Q: What is the target?

A: It is a bacterial protein containing a helix-turn-helix domain.

Q: Here are the sequences.

Target: MSEKTLKMNLLIKRPNCMTEDKIDIKIAEALKDKNITNIMHRAAKKFRNQLDKDTIYTCQLNALWKAFLNFKPEKNTKFTTYLFNGVFIECLKEIKFRNKSNKCKHKLHDNIAQNNERYLMIDILDEITNDYDKQLLLDKISNMTIQEMADKRNVSRETVRKKLKKLTKNFQPKFL

Starting minibinder: DEFERAYARFRRRARRQFRRRLRRRLEELQEAAAESDDDDDDDDDDELDRFIAILQSFLRHLRFDLRRFIRQFFARQQQQ

Here is the predicted structure of the unmutated complex.
Amino acid sequence: MSEKTLKMNLLIKRPNCMTEDKIDIKIAEALKDKNITNIMHRAAKKFRNQLDKDTIYTCQLNALWKAFLNFKPEKNTKFTTYLFNGVFIECLKEIKFRNKSNKCKHKLHDNIAQNNERYLMIDILDEITNDYDKQLLLDKISNMTIQEMADKRNVSRETVRKKLKKLTKNFQPKFL
Amino acid sequence: DEFERAYARFRRRARRQFRRRLRRRLEELQEAAAESDDDDDDDDDDELDRFIAILQSFLRHLRFDLRRFIRQFFARQQQQ
């Protein structure tokens, strides 16, 4: 991200950006709370055969986000009940969206997503400071073989393997 | 404009979800490694393969989530 782009983002800051940081902290705390995690697991239980565990987790995170954003204590509803229903609804929406997408492809919208997914992945990998490591990961996750990666860089396969293994060990849960 | 602001919100959410998903999966890998083995080359290859699979799964989810965002944004514009 360039200095000009970063400066522009700071100038356009909105109250929702400050609220988003507070909600993010609340989500981190909620994920450590066994009562919350048990409720989210129970709400998603019937969907385990239809959705993979990473998708279910994303549905649970979306439900937590929406619950902290939209839950109103004065409405005489428990937060845990609101959250349970939210997780269930998010999983249902995901299944319905997948069923709709399988039957009807929207070529224009899919092309826009395809053209932008690389930029989004690069943004997420921004924590890796050197371009060589970033390109290594992008090539490998895009199904390039180690031999192809070695040929592209004019190095041995073992050199590529060792660098990828080093990158793997640099990613630790405590730093995330 | 309206699309850029909505996309910026989507990007921030995707980054937060990526970090949480990656942390969860890396914790699973560490738990599996702690139950069994030494630091030999076969274990290092298994760790690399699992790490790459995690990132590939995330890329697939990201592509799908971006597709959903785009379709939902333009569907809302037609209703207005």

What is the site like?

A: It is mostly helical, with acidic, basic and hydrophobic patches facing the binder's two helices. All structures and binding effects here are predictions, not measurements. Edited residues are the binder's, and the partners they touch are the target's.

Q: What do E27D and Q56K do?

A: E27 rests on P173, while Q56 hydrogen-bonds to N143 and the I141 backbone. Predicted affinity is lower. D27 loses its contact, and K56 keeps the N143 bond but not the backbone one. Either loss could matter.

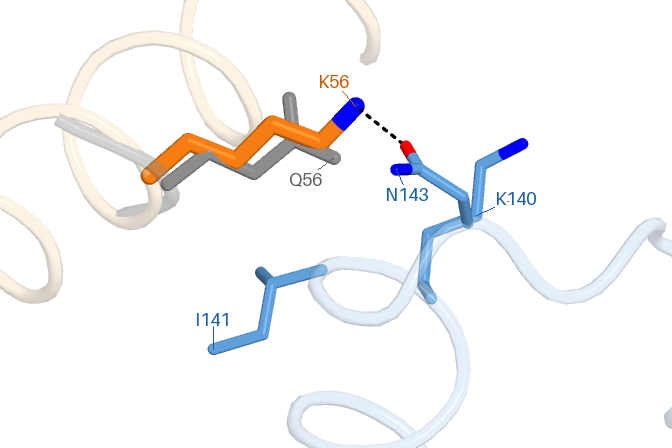
Q56K beside target K140, I141 and N143, with the old side chain gray, the new one orange and target residues blue. Dashes in these pictures mark polar contacts in a single prediction; a bond that most other predictions lack is treated as absent in the text.

Q: What about R21Y with F51S?

A: R21 lies against Y57, and F51 against T168 and F171. Predicted affinity is far lower, and the binder has no reliable placement. Small, polar serine may leave a hydrophobic patch uncovered, though R21Y could also contribute.

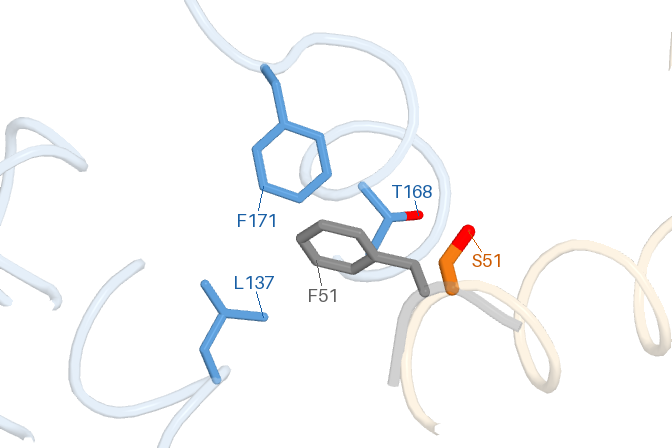
F51S with target L137, T168 and F171.

Q: And L55R with R71V?

A: L55 touches L137 and I141. R71 meets F97 and H109, hydrogen-bonds to S101 and forms a salt bridge with D110. The pair gives far lower predicted affinity and an uncertain binding position. Plausibly, charge is unwelcome among those hydrophobic residues, and valine cannot replace arginine's polar bonds.

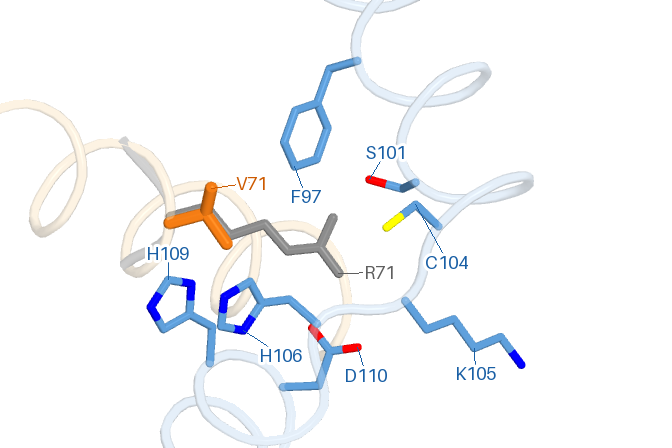
R71V overlaid on the earlier pose, near target F97, S101, H109 and D110.

Q: How do D39A and Q56Y fare?

A: D39, in the loop, has no lasting partner; Q56 bonds to I141 and N143. Affinity is predicted to be lower. A39 stays clear of the target and Y56 only grazes those residues, so the lost hydrogen bonds are the likelier cause.

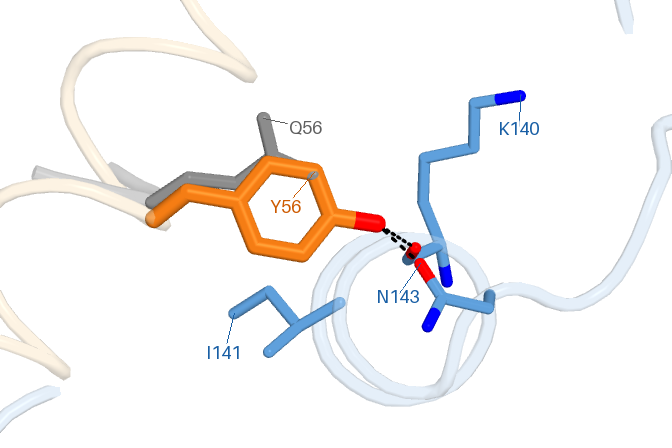
Q56Y with target K140, I141 and N143.

Q: What happens with F51M and L59F?

A: F51 covers T168 and F171, and L59 touches I141. Predicted affinity is higher, and both edits enter the baseline. M51 keeps the same partners, while F59 adds M121, I124 and L125. The ring probably fills this hydrophobic patch better, although neither edit appears alone.

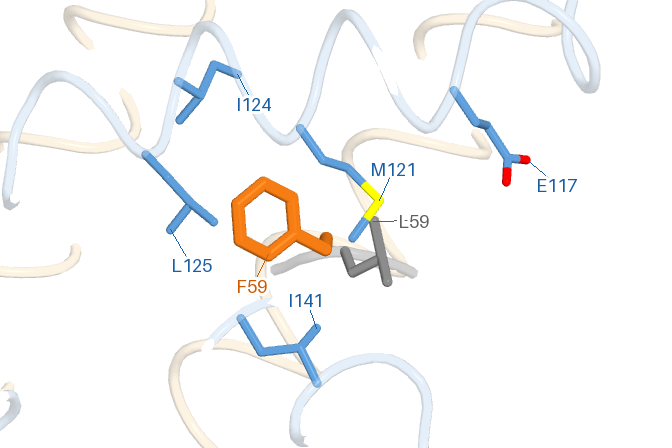
L59F among target M121, I124, L125 and I141.

Q: Next, L26Y and L48F?

A: L26 brushes F171; L48 sits against L164, K165 and T168. This step has lower predicted affinity. Y26 reaches P173 and F48 retains leucine's partners. Elsewhere, binder R21 and R25 lose bonds to T58 and D54, so the extra bulk may disturb the fit.

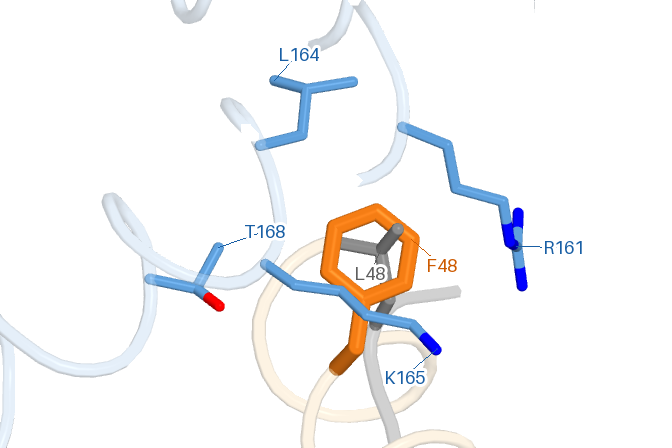
L48F with target R161, L164, K165 and T168.

Q: What of R19V and Q56D?

A: R19 pairs with E127 and touches F175. Q56 now bonds to N143 and the backbone of K140 and I141. Together the edits lower predicted affinity. V19 keeps only F175, and D56 has no stable contact. Both shorter side chains give up polar bonds, a likely cost.

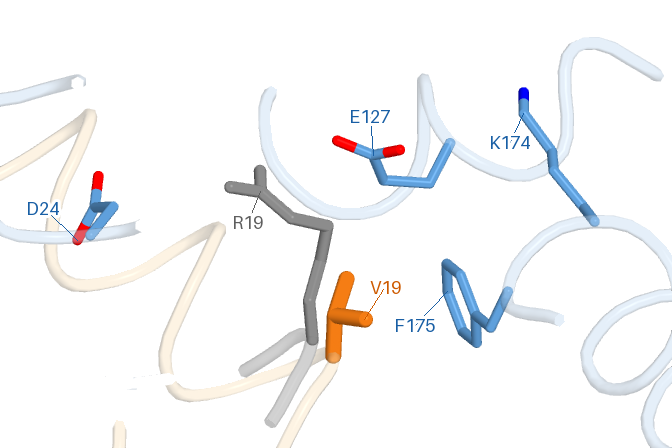
R19V near target E127 and F175.

Q: And R15H with Q17L?

A: R15 forms salt bridges with D123 and E127, and Q17 hydrogen-bonds to N62. Predicted affinity comes out higher, so both join the baseline. H15 hydrogen-bonds to the same acids and nestles against I124, while L17 meets T58 and L61. Closer packing may explain the gain.

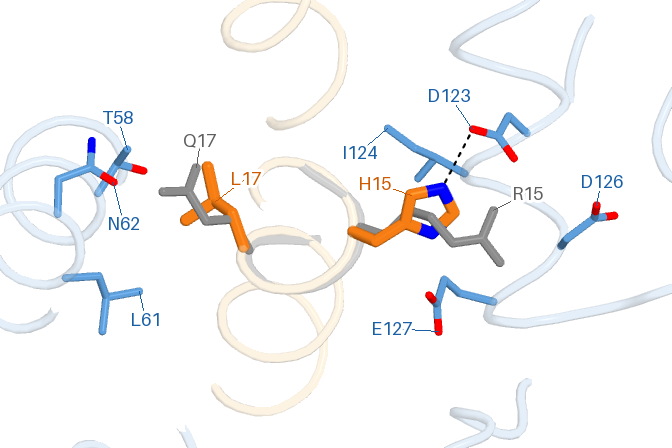
R15H and Q17L with target T58, L61, N62, D123, I124 and E127.

Q: What do H61L and F74Y change?

A: H61 rests on T58, and F74 on H109 and I112. The variant's predicted affinity is lower. L61 of the binder shifts to T55, and Y74 keeps only H109. Leucine may suit those polar surroundings poorly, but this step cannot separate the edits.

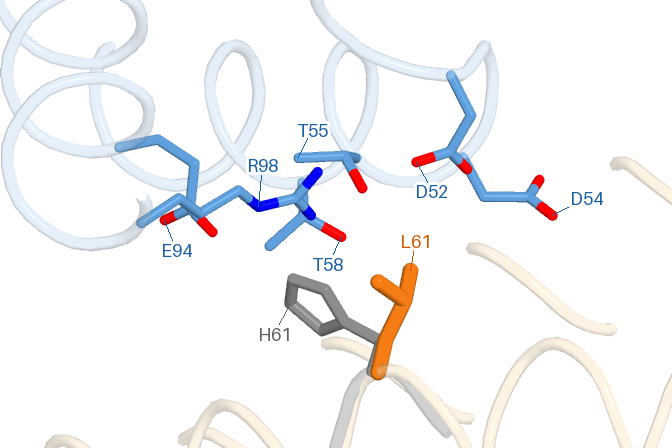
H61L near target D54, T55 and T58.

Q: How about R5E and R63E?

A: R5 has no persistent partner, and R63 lies along E117. Lower affinity is predicted. E5 remains out of contact, but E63 puts a negative charge beside E117, which suggests repulsion.

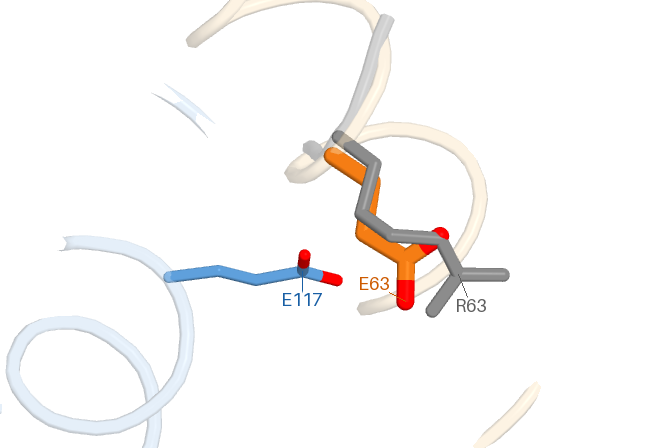
R63E beside target E117.

Q: What about I70V together with F74Y?

A: I70 contacts H109, I112 and A113; F74 contacts H109 and I112. Predicted affinity is essentially unchanged, and the baseline stays. Both replacements keep their partners, so this patch seems to tolerate modest changes. That points toward H61L as the earlier problem.

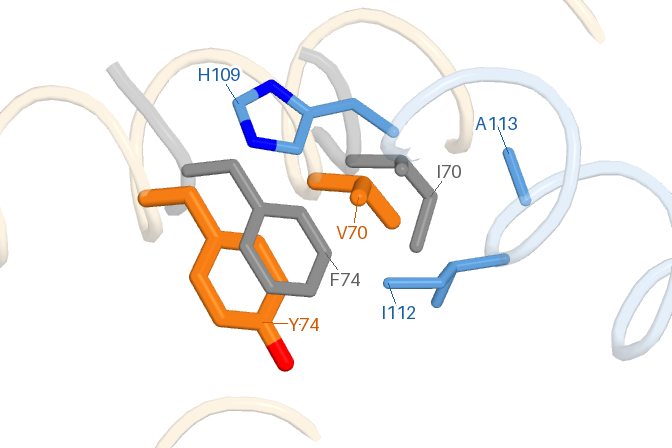
I70V and F74Y with target H109, I112 and A113.

Q: What follows from F64R and A75E?

A: F64 only skims F97, and A75 has no regular contact. Predicted affinity is higher, and the baseline takes both. R64 forms a salt bridge with E94 and lies along F97 and R98, apparently outweighing the like charge of R98. E75 finds no partner, though an indirect contribution is possible.

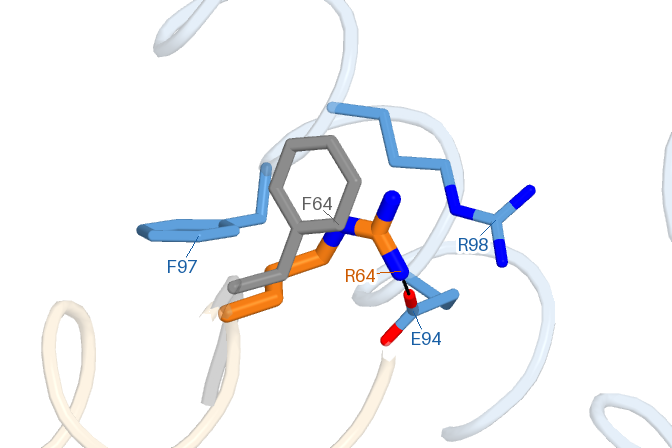
F64R with target E94, F97 and R98.

Q: And H15R with I70V?

A: H15 bonds to D123 and E127 and touches I124; I70 meets H109, I112 and A113. Here predicted affinity is lower. V70 keeps its partners. R15 regains its salt bridges but misses I124, and binder R11 loses its bridge to D123. Since I70V was tolerated alongside F74Y, histidine probably fits position 15 better.

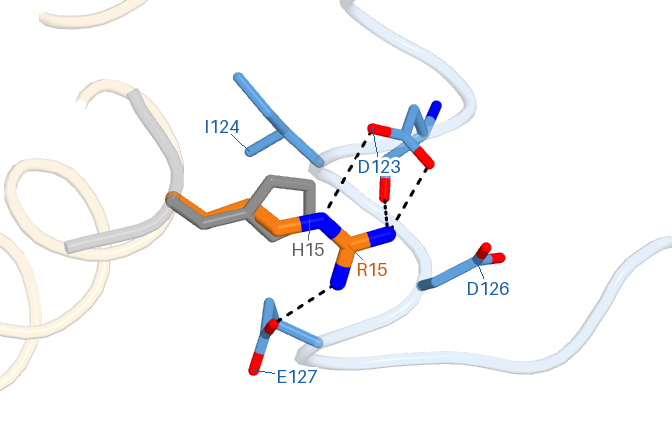
H15R with target D123, I124 and E127.

Q: What do R16K and R63M bring?

A: R16 bridges to E20, D21 and D24 and leans on W65; R63 pairs with E117. They bring lower predicted affinity. K16 merely touches D24, and M63 touches E117 without a salt bridge. Lysine keeps the charge but seemingly cannot span the acidic cluster as arginine's broad tip does.

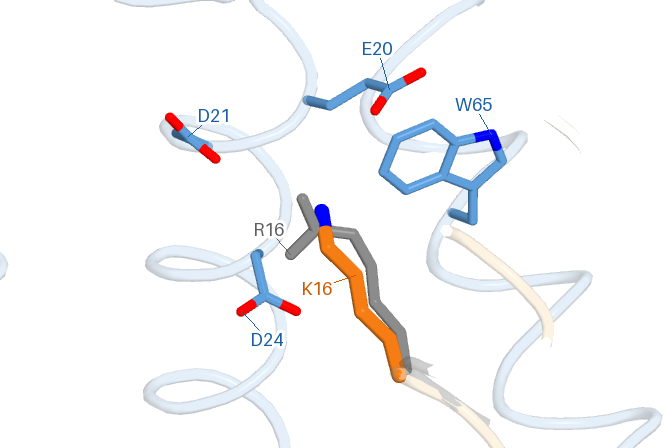
R16K with target E20, D21, D24 and W65.

Q: How does R68A with R71Q fare?

A: R68 pairs with E94 and rests on F97, while R71 pairs with D110 and rests on H109. Predicted affinity is much lower. A68 loses contact and Q71 just grazes K100, so the likely cost is losing both charged anchors and their packing.

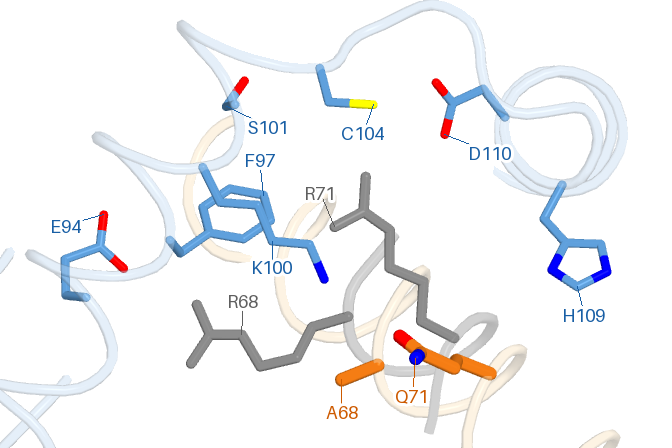
R71Q and R68A near target E94, F97, K100, H109 and D110.

Q: And R25F with R71N?

A: R25 bridges to D54 near the like-charged K53, and R71 holds D110 and H109. The prediction is far lower affinity. F25 has no settled partner, and N71 scarcely reaches H109. Every replacement of R71 accompanies a large predicted loss, suggesting its length and charge matter, though each comes with another edit.

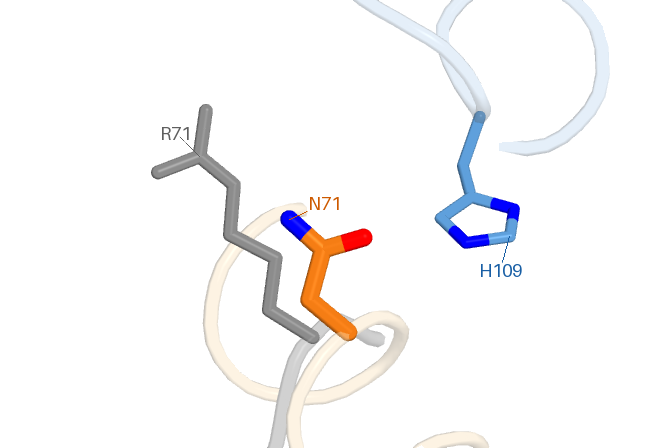
R71N near target H109, with the old binder overlaid on the new pose.

Q: Which design is best overall?

A: The baseline carrying R15H, Q17L, F51M, L59F, F64R and A75E. Its predicted affinity is far higher than the start's, and its interface is modelled with confidence.

Final sequence: DEFERAYARFRRRAHRLFRRRLRRRLEELQEAAAESDDDDDDDDDDELDRMIAILQSFFRHLRRDLRRFIRQFFERQQQQ

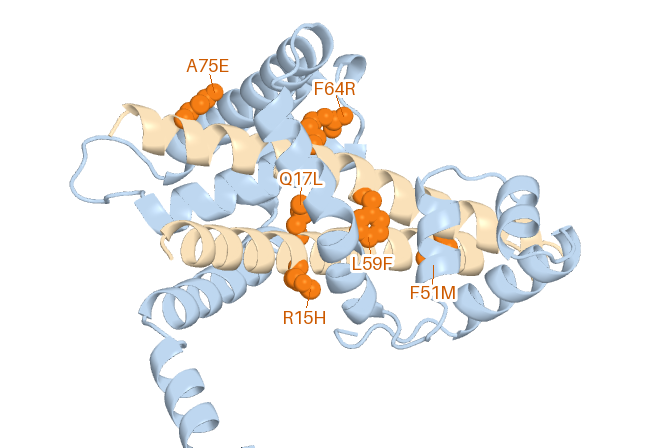
The final complex, with the target pale blue, the binder pale orange and side chains that differ from the start as orange spheres.

Q: What does this target want from a binder?

A: The predictions favor a hydrophobic center with well-matched polar contacts around it, although paired edits leave individual contributions uncertain. In the center, binder M51, L55 and F59 cover the target surface that includes M121, I124, L125, L137, I141 and F171. Leucine suits positions 17 and 48.

Around that, they favor arginines facing target acids: R16 at E20, D21 and D24, R19 at E127, R25 at D54, R63 at E117, R64 and R68 at E94, and especially R71 at D110. Position 15 prefers histidine, and position 56 glutamine, which bonds to the target backbone.

They disfavor small polar or charged residues in the hydrophobic center, an acid facing E117, extra bulk at 26 and 48 together, and shorter replacements for the anchoring arginines.